# Antibody variants against an NADPH-dependent F420 reductase

The target is a bacterial NADPH-dependent F420 reductase, possibly one domain of it: MRIGILGCGHIGKTLVRTLSAAGHEVKVANSRGPETIPSDVLSSGGRAVNVEEAVKDVEALILSIPLNRIPNVAPMIASVPSDTVIIDTSNYYPARDNKIDAIEAGKVESVWVSEQLSRPIAKA

The starting antibody Fv, numbered sequentially along each chain, is: VH: QVQLVQSGAEVKKPGSSVKVSCKASGYSISNSLINWVRQAPGQGLEWMGWILSILGVTYYNPKFKGRVTITADKSTSTAYMELSSLRSEDTAVYYCARSQIRSKSRYWGQGTTVTVSS VL: DIVMTQSPDSLAVSLGERATINCRSSQSFDNPKYPPSIEWYQQKPGQPPKLLIYKVSNRASGVPDRFSGSGSGTDFTLTISSLQAEDVAVYYCFHLFGSLYTFGGGTKVEIK

The predicted pose of the binder on its target:
């Protein structure tokens, strides 16, 4: 499968290695640029790219960013083809990351993510 | 050659469960998204859900609300669909299907007939 | 929830004539950069479905030129330009929206 990954934290790095080792065509991006992604992340394959390239021509897009950063990527998601499967692996850590008022008030995380991105989202 | 071979026909009583298997040969299921689709006698096709087995990620048609469970065993290259609390309306042929990566084709299993009767 | 409404439910067409099948979605998913994701399937008795068209208008591998797909917004069409005897089947539209997929109700095509 052609797979884009947004975010290269602990989970994102593991996904690049695992999916590339299984023979998927993987593109990974972060907010700082492709040159900031360590070469050992790509040891089983994959390419470090910018965000625009990571979402281009992919069958699946995996979100591996802090949950409070999901609204920041919504404009990029709006241009992704309607048949691309979007998988959210993002974790909600309000002590580390900013609180999200709706989730603090009881909204289910996956519902909130789907609302921010205006499409059905699979939760990992 | 890529093939999807499903388990054999089943006859079930109402209230029981059924688990249909879908074995991939010539390809690993960890490289594909596997769909489950059913068709009641004389009726149209109905999508039930999918699994991406390498991540263990599933998505289900809300119509089945907690009655369907899709799993996979990567070591045997086999996907499973389990439907619980069976009713007579669940009598159908159940298909598994997957996309071919480069051609956007779908390869379909042969179908598994499940009959729910008292 | 997305509803896909196919019309007609059945269609009788003379050999060599044009068959037209319509599918309407309850929501519009037009993207000027990327086409909506509509697939068309053919199913014959006792067989699994066969993919004919993907991404609205692209023919799948091995599908004859007489099959074409078109549409935008909420309205999509499968056209068989010159019906052949082997085209007698039930046809389904299939909508893919992110993680959620939906079939239309089907259209039975027969020789008049």
């Amino acid at each position: 499968m052609r797979i884009g990954i947004l975010g290269c934290g602990h989970i994102g790095k593991t996904l690049v290695r695992t999916l590339s080792a299984a023979g998927h065509e993987v593109k990974v991006a972060n907010s700082r640029g492709p040159e900031t992604i360590p070469s050992d992340v790509l040891s089983s394959g994959g390419r470090a790219v910018n965000v625009e390239e990571a979402v281009k021509d992919v069958e699946a897009l995996i979100l591996s960013i802090p949950l409070n950063r999901i609204p920041n990527v919504a404009p990029m998601i709006a241009s992704v083809p309607s048949d691309t499967v979007i998988i959210d692996t993002s974790n909600y850590y309000p002590a580390r990351d900013n609180k999200i008022d709706a989730i603090e008030a009881g909204k289910v995380e996956s519902v909130w993510v789907s609302e921010q991105l205006s499409r059905p989202i699979a939760k990992a | 050659q890529v093939q999807l071979v499903q388990s054999g026909a089943e006859v079930k009583k109402p209230g029981s469960s059924v688990k249909v298997s879908c074995k991939a040969s010539g390809y690993s299921i960890s490289n594909s998204l596997i769909n489950w689709v059913r068709q009641a006698p004389g009726q149209g096709l109905e999508w039930m859900g999918w699994i991406l087995s390498i991540l263990g990620v599933t998505y289900y048609n809300p119509k089945f609300k907690g009655r369907v469970t899709i799993t996979a065993d990567k070591s045997t290259s086999t996907a499973y669909m389990e439907l619980s609390s069976l009713r007579s309306e669940d009598t159908a042929v159940y298909y598994c299907a997957r996309s071919q990566i480069r051609s956007k084709s779908r390869y379909w299993g042969q179908g598994t007939t499940v009959t729910v009767s008292s | 929830d997305i509803v896909m409404t196919q019309s007609p439910d059945s269609l009788a067409v003379s050999l060599g004539e044009r068959a037209t099948i319509n599918c309407r979605s309850s929501q519009s998913f037009d993207n000027p950069k990327y086409p909506p994701s509509i697939e068309w399937y053919q199913q014959k008795p006792g067989q699994p479905p066969k993919l004919l068209i993907y991404k609205v208008s692209n023919r799948a591998s091995g599908v004859p030129d007489r099959f074409s797909g078109s549409g935008s917004g909420t309205d999509f069409t499968l056209t068989i330009s010159s019906l052949q005897a082997e085209d007698v089947a039930v046809y389904y539209c299939f909508h893919l929206f992110g993680s959620l997929y939906t079939f239309g109700g089907g259209t039975k095509v027969e020789i008049k």

Every structure and outcome here is a computed prediction, and none rests on a binding measurement.

## Heavy-chain CDR-H2 and CDR-H3

How does heavy-chain W50L + Y59W + I101K compare with the starting design, the first reference?

Prediction: The variant is a much poorer predicted binder. In the reference, Trp50 lies against target Val85 and Ala122, Tyr59 against Pro120 to Ala122, and Ile101 against Met1. The variant cannot be placed reliably on the target, so its contacts cannot single out a swap.

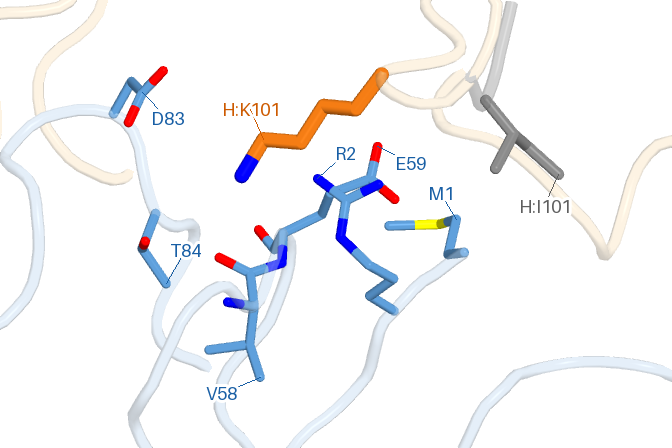
Heavy-chain I101K is overlaid on the earlier pose near target Met1, Glu59 and Asp83, with the old side chain gray, the new one orange and the target blue. Here and below, any dashes link polar atoms that lie close in one sampled model; the discussion ignores those that don't recur across predictions.

What does heavy-chain L52A + V57P do?

Prediction: It makes a poorer predicted binder. Leu52 grazes target Met1 and Ile87, whereas Ala52 has no lasting contact. Pro57 keeps valine's partners, target Ile87 and Ala124. Although heavy-chain Ile54 picks up contacts, a less filled hydrophobic patch or proline's backbone constraint may outweigh them.

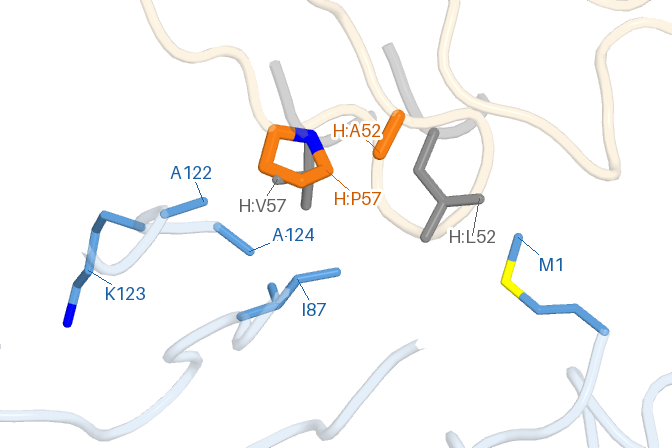
Heavy-chain L52A + V57P is shown with target Met1, Ile87 and Ala124.

What follows from heavy-chain I101S + light-chain V56A?

Prediction: This is a better predicted binder and becomes the reference. Ile101 rests on target Met1, while Ser101 only brushes Glu59. Light-chain position 56 makes no lasting contact either way. Light-chain Asn31 and Ser37 gain hydrogen bonds to target Val80, Ser82 and Asp83, suggesting that the light chain settles more closely.

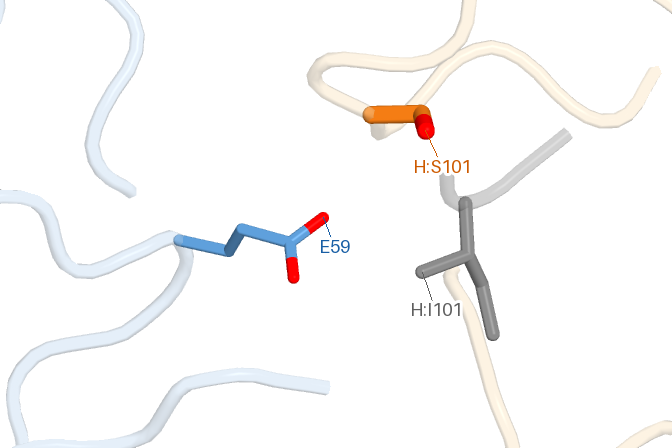
Heavy-chain I101S is shown beside target Glu59, with the old binder overlaid on the new pose.

## Around the target's Pro120 and Asp83 loops

How does heavy-chain S32V + Y59W + light-chain G98F fare?

Prediction: It is a much poorer predicted binder. Val32, like serine, grazes target Met1, and Trp59 keeps tyrosine's partners. Phe98 retains glycine's backbone hydrogen bond to target Ser82 and adds packing there and on Arg119 and Pro120. The bulk may displace neighbors, since heavy-chain Trp50 loses target Ala122 and light-chain Phe97 loses Arg119.

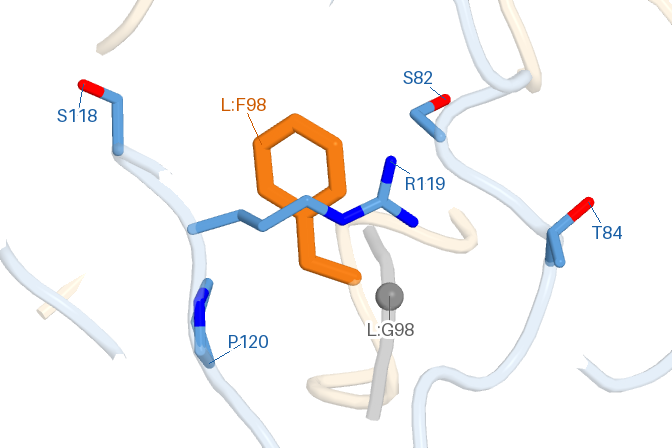
Light-chain G98F is shown with target Ser82, Arg119 and Pro120.

What about heavy-chain I54V + Y59N?

Prediction: The result is a poorer predicted binder. Val54 still meets target Leu19, but Asn59 only skims Ile121, where tyrosine covers Pro120 to Ala122. Losing that broad aromatic face is the likelier cost.

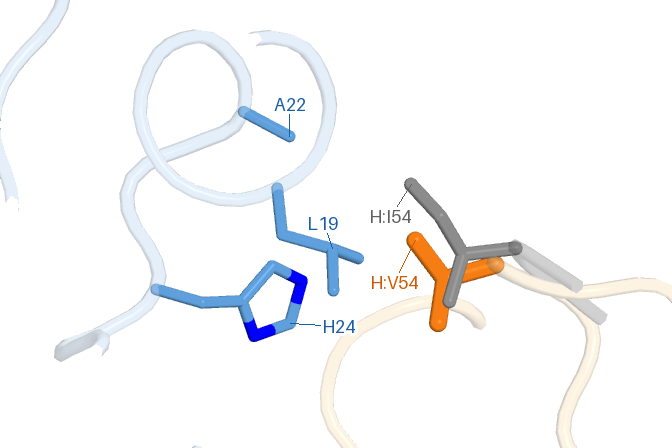
Heavy-chain I54V is shown with target Leu19, Ala22 and His24.

Where does heavy-chain L52V + light-chain L100W land?

Prediction: It comes out a poorer predicted binder. Leu52 reaches target Met1 in this reference, and the shorter valine does not. Trp100 meets target Pro120 just as leucine does. As with L52A, shortening heavy-chain position 52 may leave hydrophobic surface uncovered.

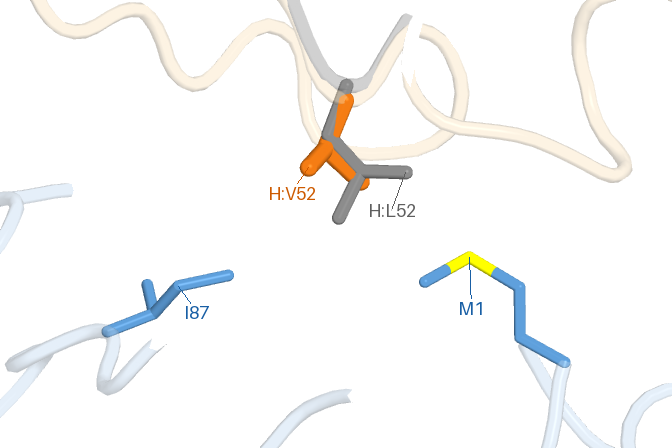
Heavy-chain L52V is shown with target Met1 and Ile87.

What is the effect of light-chain L96R + S99D?

Prediction: The pair gives a much poorer predicted binder. Arg96 adds a salt bridge to leucine's packing on target Asp83. Asp99 keeps serine's contacts with target Pro120 and the Ala122 backbone, and also reaches Val85, Ile86 and Ile121. Burying a carboxylate among these nonpolar residues may cost more than the added contacts return.

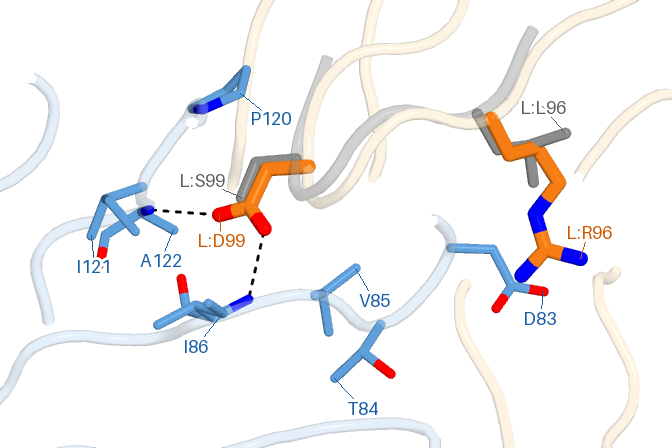
Light-chain L96R + S99D is shown with target Asp83, Val85, Ile86 and Pro120 to Ala122.

How does light-chain S37E + G98A compare?

Prediction: It is a much poorer predicted binder. Ser37 hydrogen-bonds to target Ser82 and Asp83; Glu37 loses those bonds and brings a negative charge beside Asp83. Ala98 keeps the backbone bond to target Ser82 and presses on Arg119 and Pro120, while heavy-chain Val57 and Tyr59 lose contacts. Repulsion and crowding could both contribute.

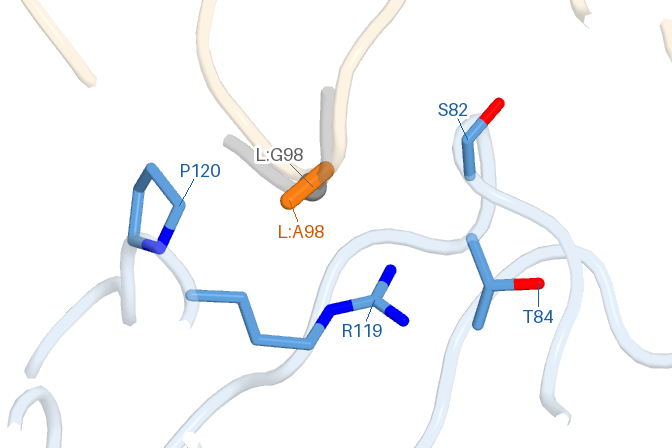
Light-chain G98A is shown with target Ser82, Arg119 and Pro120.

## The target's strands and neighboring helix

What happens with heavy-chain S32I + V57Y + R102W?

Prediction: A much poorer predicted binder results. Ile32 loses serine's faint touch on target Met1, and Tyr57 adds Thr89 to valine's partners. Arg102 lies against the like-charged target Arg2, whereas Trp102 lies on Glu59. Removing that apparent repulsion does not rescue the variant, perhaps because the larger side chains shift the fit: heavy-chain Tyr59 loses target Pro120.

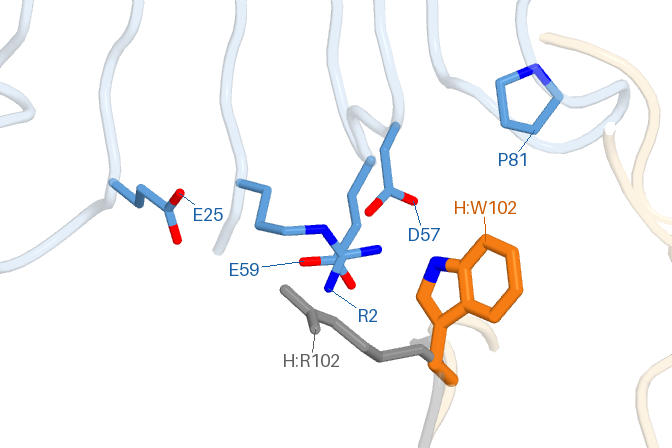
Heavy-chain R102W is shown with target Arg2, Asp57 and Glu59.

How does heavy-chain I54T + light-chain S99E do?

Prediction: This too is a much poorer predicted binder. Thr54 stays on target Leu19 and adds a hydrogen bond to His24. Glu99 leaves target Pro120 for Val85, Ile86, Ile121 and Ala122, with hydrogen bonds to the backbone. The echo of S99D suggests that an acid suits this nonpolar spot badly, though neither swap appears alone.

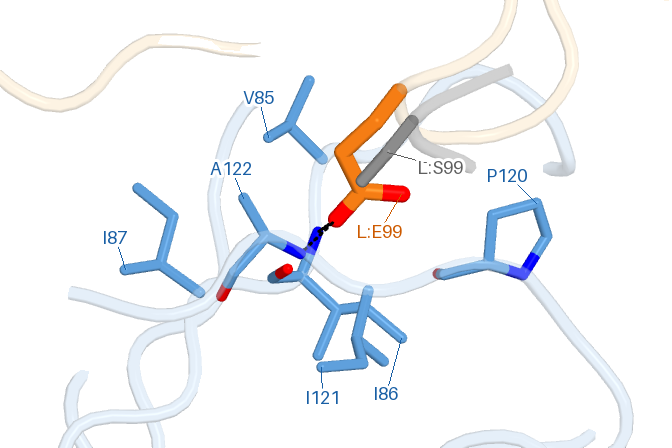
Light-chain S99E is shown with target Val85, Ile86, Ile121 and Ala122.

What does heavy-chain N31L + S101H change?

Prediction: Predicted binding is about the same, and the reference stays. Asn31 only skims the target, while Leu31 rests on Gly23 and His24. Unlike serine, His101 forms a backbone hydrogen bond to target Glu59 and lies against Asp83. Heavy-chain Leu52 loses target Met1, which may offset these gains.

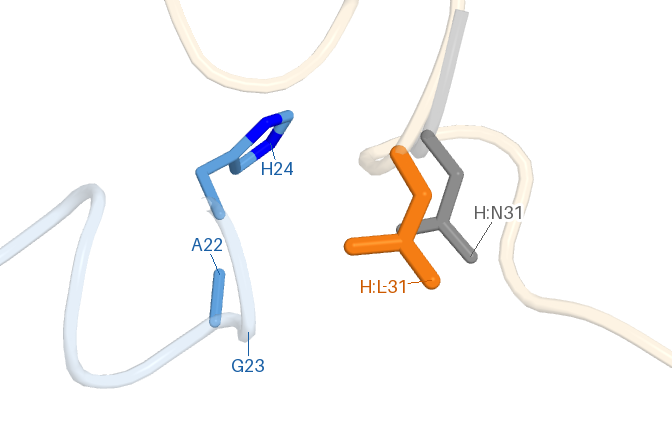
Heavy-chain N31L is shown with target Ala22, Gly23 and His24.

What comes of heavy-chain L55R + light-chain L100V?

Prediction: The variant is a much poorer predicted binder, with no dependable pose. In the reference, Leu55 meets target Ile62 and Leu100 meets Pro120. Arginine would put a charge on a hydrophobic surface and valine has less reach, but either explanation is conjecture.

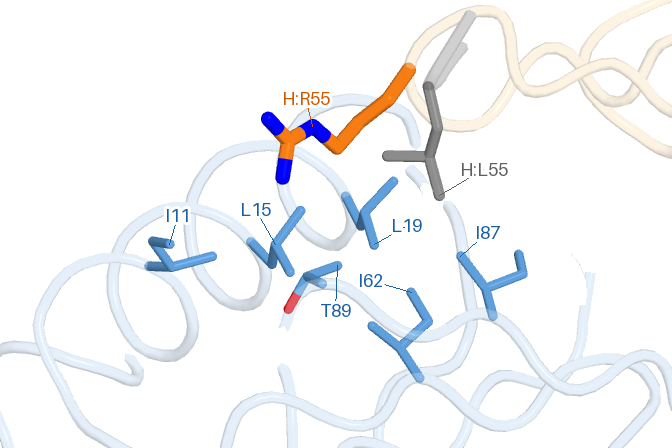
Heavy-chain L55R is shown with target Leu15, Leu19, Ile62 and Ile87.

## CDR-H1, CDR-L1 and their neighbors

How does heavy-chain S30T + N31R compare?

Prediction: It is a better predicted binder and the new reference. Thr30 keeps serine's backbone hydrogen bond to target His24. Where Asn31 makes only glancing contact, Arg31 lies against target Gly23 and hydrogen-bonds to its backbone. Leucine's packing here brought no net gain, so the polar bond may matter, although Thr30 could contribute.

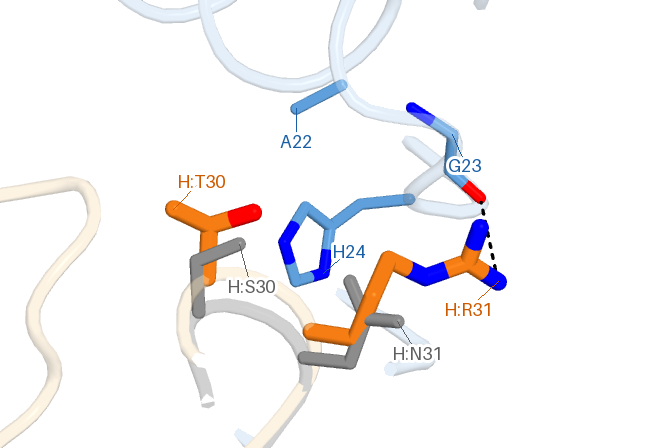
Heavy-chain S30T + N31R is shown with target Ala22, Gly23 and His24.

What does heavy-chain S32T + light-chain N31S do?

Prediction: It leaves predicted binding essentially unchanged and is not kept. Thr32 grazes target Met1 as serine does. Light-chain Ser31 gives up asparagine's hydrogen bonds to the backbone of target Ser79 and Val80, which suggests that those bonds are dispensable.

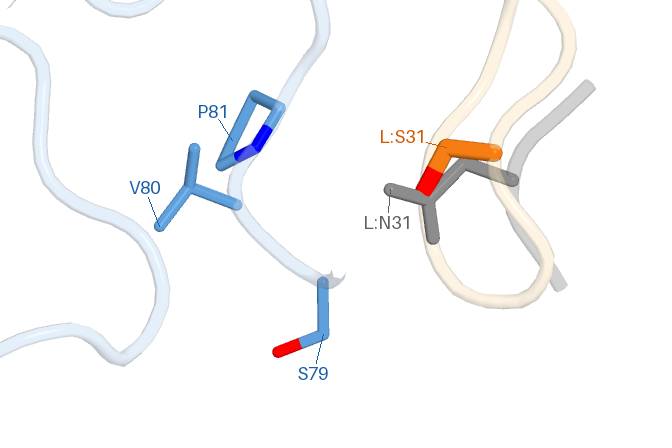
Light-chain N31S is shown with target Ser79, Val80 and Pro81.

And heavy-chain R102N + light-chain N31W?

Prediction: These swaps make a much poorer predicted binder. In this reference Arg102 forms a salt bridge with target Asp57; Asn102 loses it and only brushes Arg2. Trp31 trades the bonds to target Ser79 and Val80 for packing on Ser82, and several CDR-H2 contacts disappear. Since N31S is tolerated, tryptophan's bulk or the missing arginine is the likelier cause.

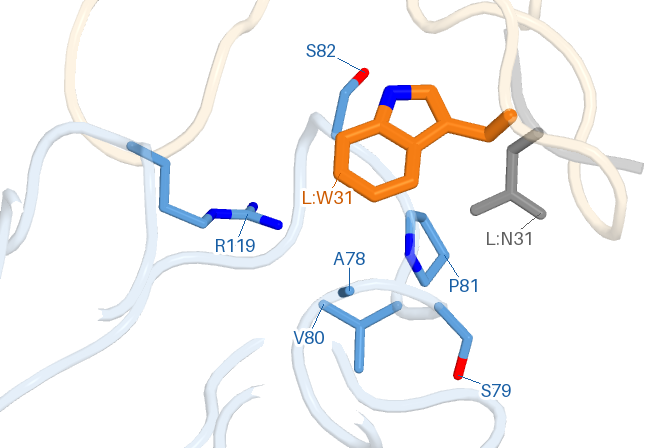
Light-chain N31W is shown with target Ser79, Val80 and Ser82.

## CDR-H2 and CDR-L3

How does heavy-chain I54V + light-chain F97W fare?

Prediction: It is neither a better nor a poorer predicted binder, so the reference stands. Val54 keeps target Leu19 but loses isoleucine's contacts with Thr18 and Ala22. Trp97 adds target Ser82 to phenylalanine's Arg119 and Pro120. The changes may cancel, or both may be minor.

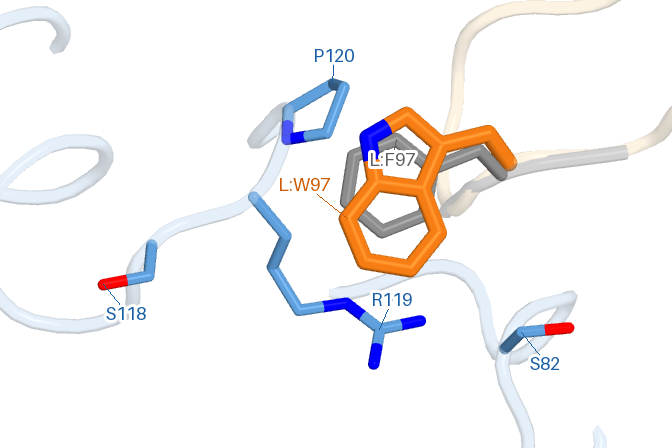
Light-chain F97W is shown with target Ser82, Arg119 and Pro120.

What follows from heavy-chain L52F + light-chain L96R + F97W?

Prediction: This better predicted binder becomes the reference. Leu52 only grazes target Met1 and Ile87, whereas Phe52 nestles among Met1, Ile3, Leu19, His24 and Ile87. Arg96 lies on target Asp83 as leucine does, this time without a salt bridge, and Trp97 again adds Ser82. Filling the hydrophobic patch is a plausible cause, though no swap is isolated. Arg96's presence also points to S99D as the earlier pair's likelier liability.

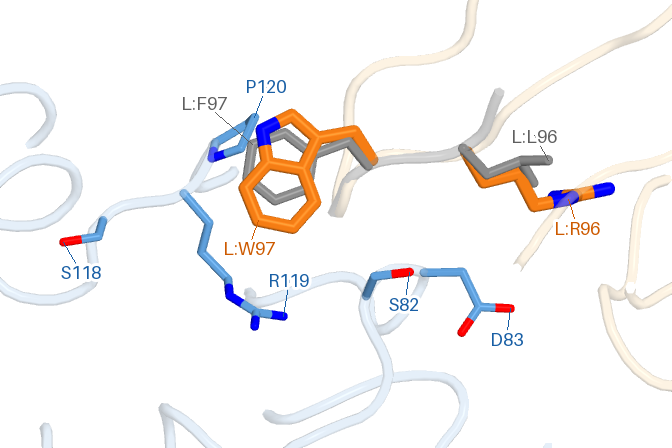
Light-chain L96R + F97W is shown with target Ser82, Asp83, Arg119 and Pro120.

## What the target wants from a binder

The best design carries heavy-chain S30T + N31R + L52F + I101S and light-chain V56A + L96R + F97W. It is a much better predicted binder than the start, with a confidently modelled interface.

Its sequence is: VH: QVQLVQSGAEVKKPGSSVKVSCKASGYSITRSLINWVRQAPGQGLEWMGWIFSILGVTYYNPKFKGRVTITADKSTSTAYMELSSLRSEDTAVYYCARSQSRSKSRYWGQGTTVTVSS VL: DIVMTQSPDSLAVSLGERATINCRSSQSFDNPKYPPSIEWYQQKPGQPPKLLIYKASNRASGVPDRFSGSGSGTDFTLTISSLQAEDVAVYYCFHRWGSLYTFGGGTKVEIK

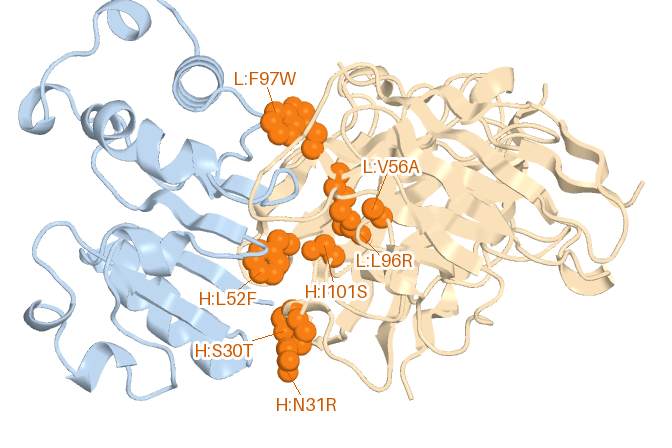
The whole final complex shows the target in pale blue, the binder in pale orange and the side chains that differ from the start as orange spheres.

The predictions favor a hydrophobic CDR-H2, though all the evidence comes from combined swaps. Heavy-chain Phe52 fills the patch around target Met1, Ile3, Leu19 and Ile87, with aliphatic Ile54, Leu55 and Val57 beside it. Heavy-chain Trp50 and Tyr59 cover the target's Val85, Ile121 and Ala122, while light-chain Trp97 and Leu100 meet its Pro120.

Around this core they favor polar partners: heavy-chain Thr30 and Arg31 at target Gly23 and His24, and heavy-chain Arg102 at target Asp57. Target Asp83 is met by small polar or basic residues, namely heavy-chain Ser101 and light-chain Ser37, Lys55 and Arg96. Light-chain Gly98 bonds to target Ser82 through its backbone and seems best left without a side chain.

The predictions disfavor acids at light-chain 37 and 99, added bulk at light-chain 31 and 98, shorter side chains at heavy-chain 52, a charge at heavy-chain 55, and replacing heavy-chain Tyr59 or Arg102. Extra contacts alone are a poor guide, since several variants gain them and are still poorer predicted binders.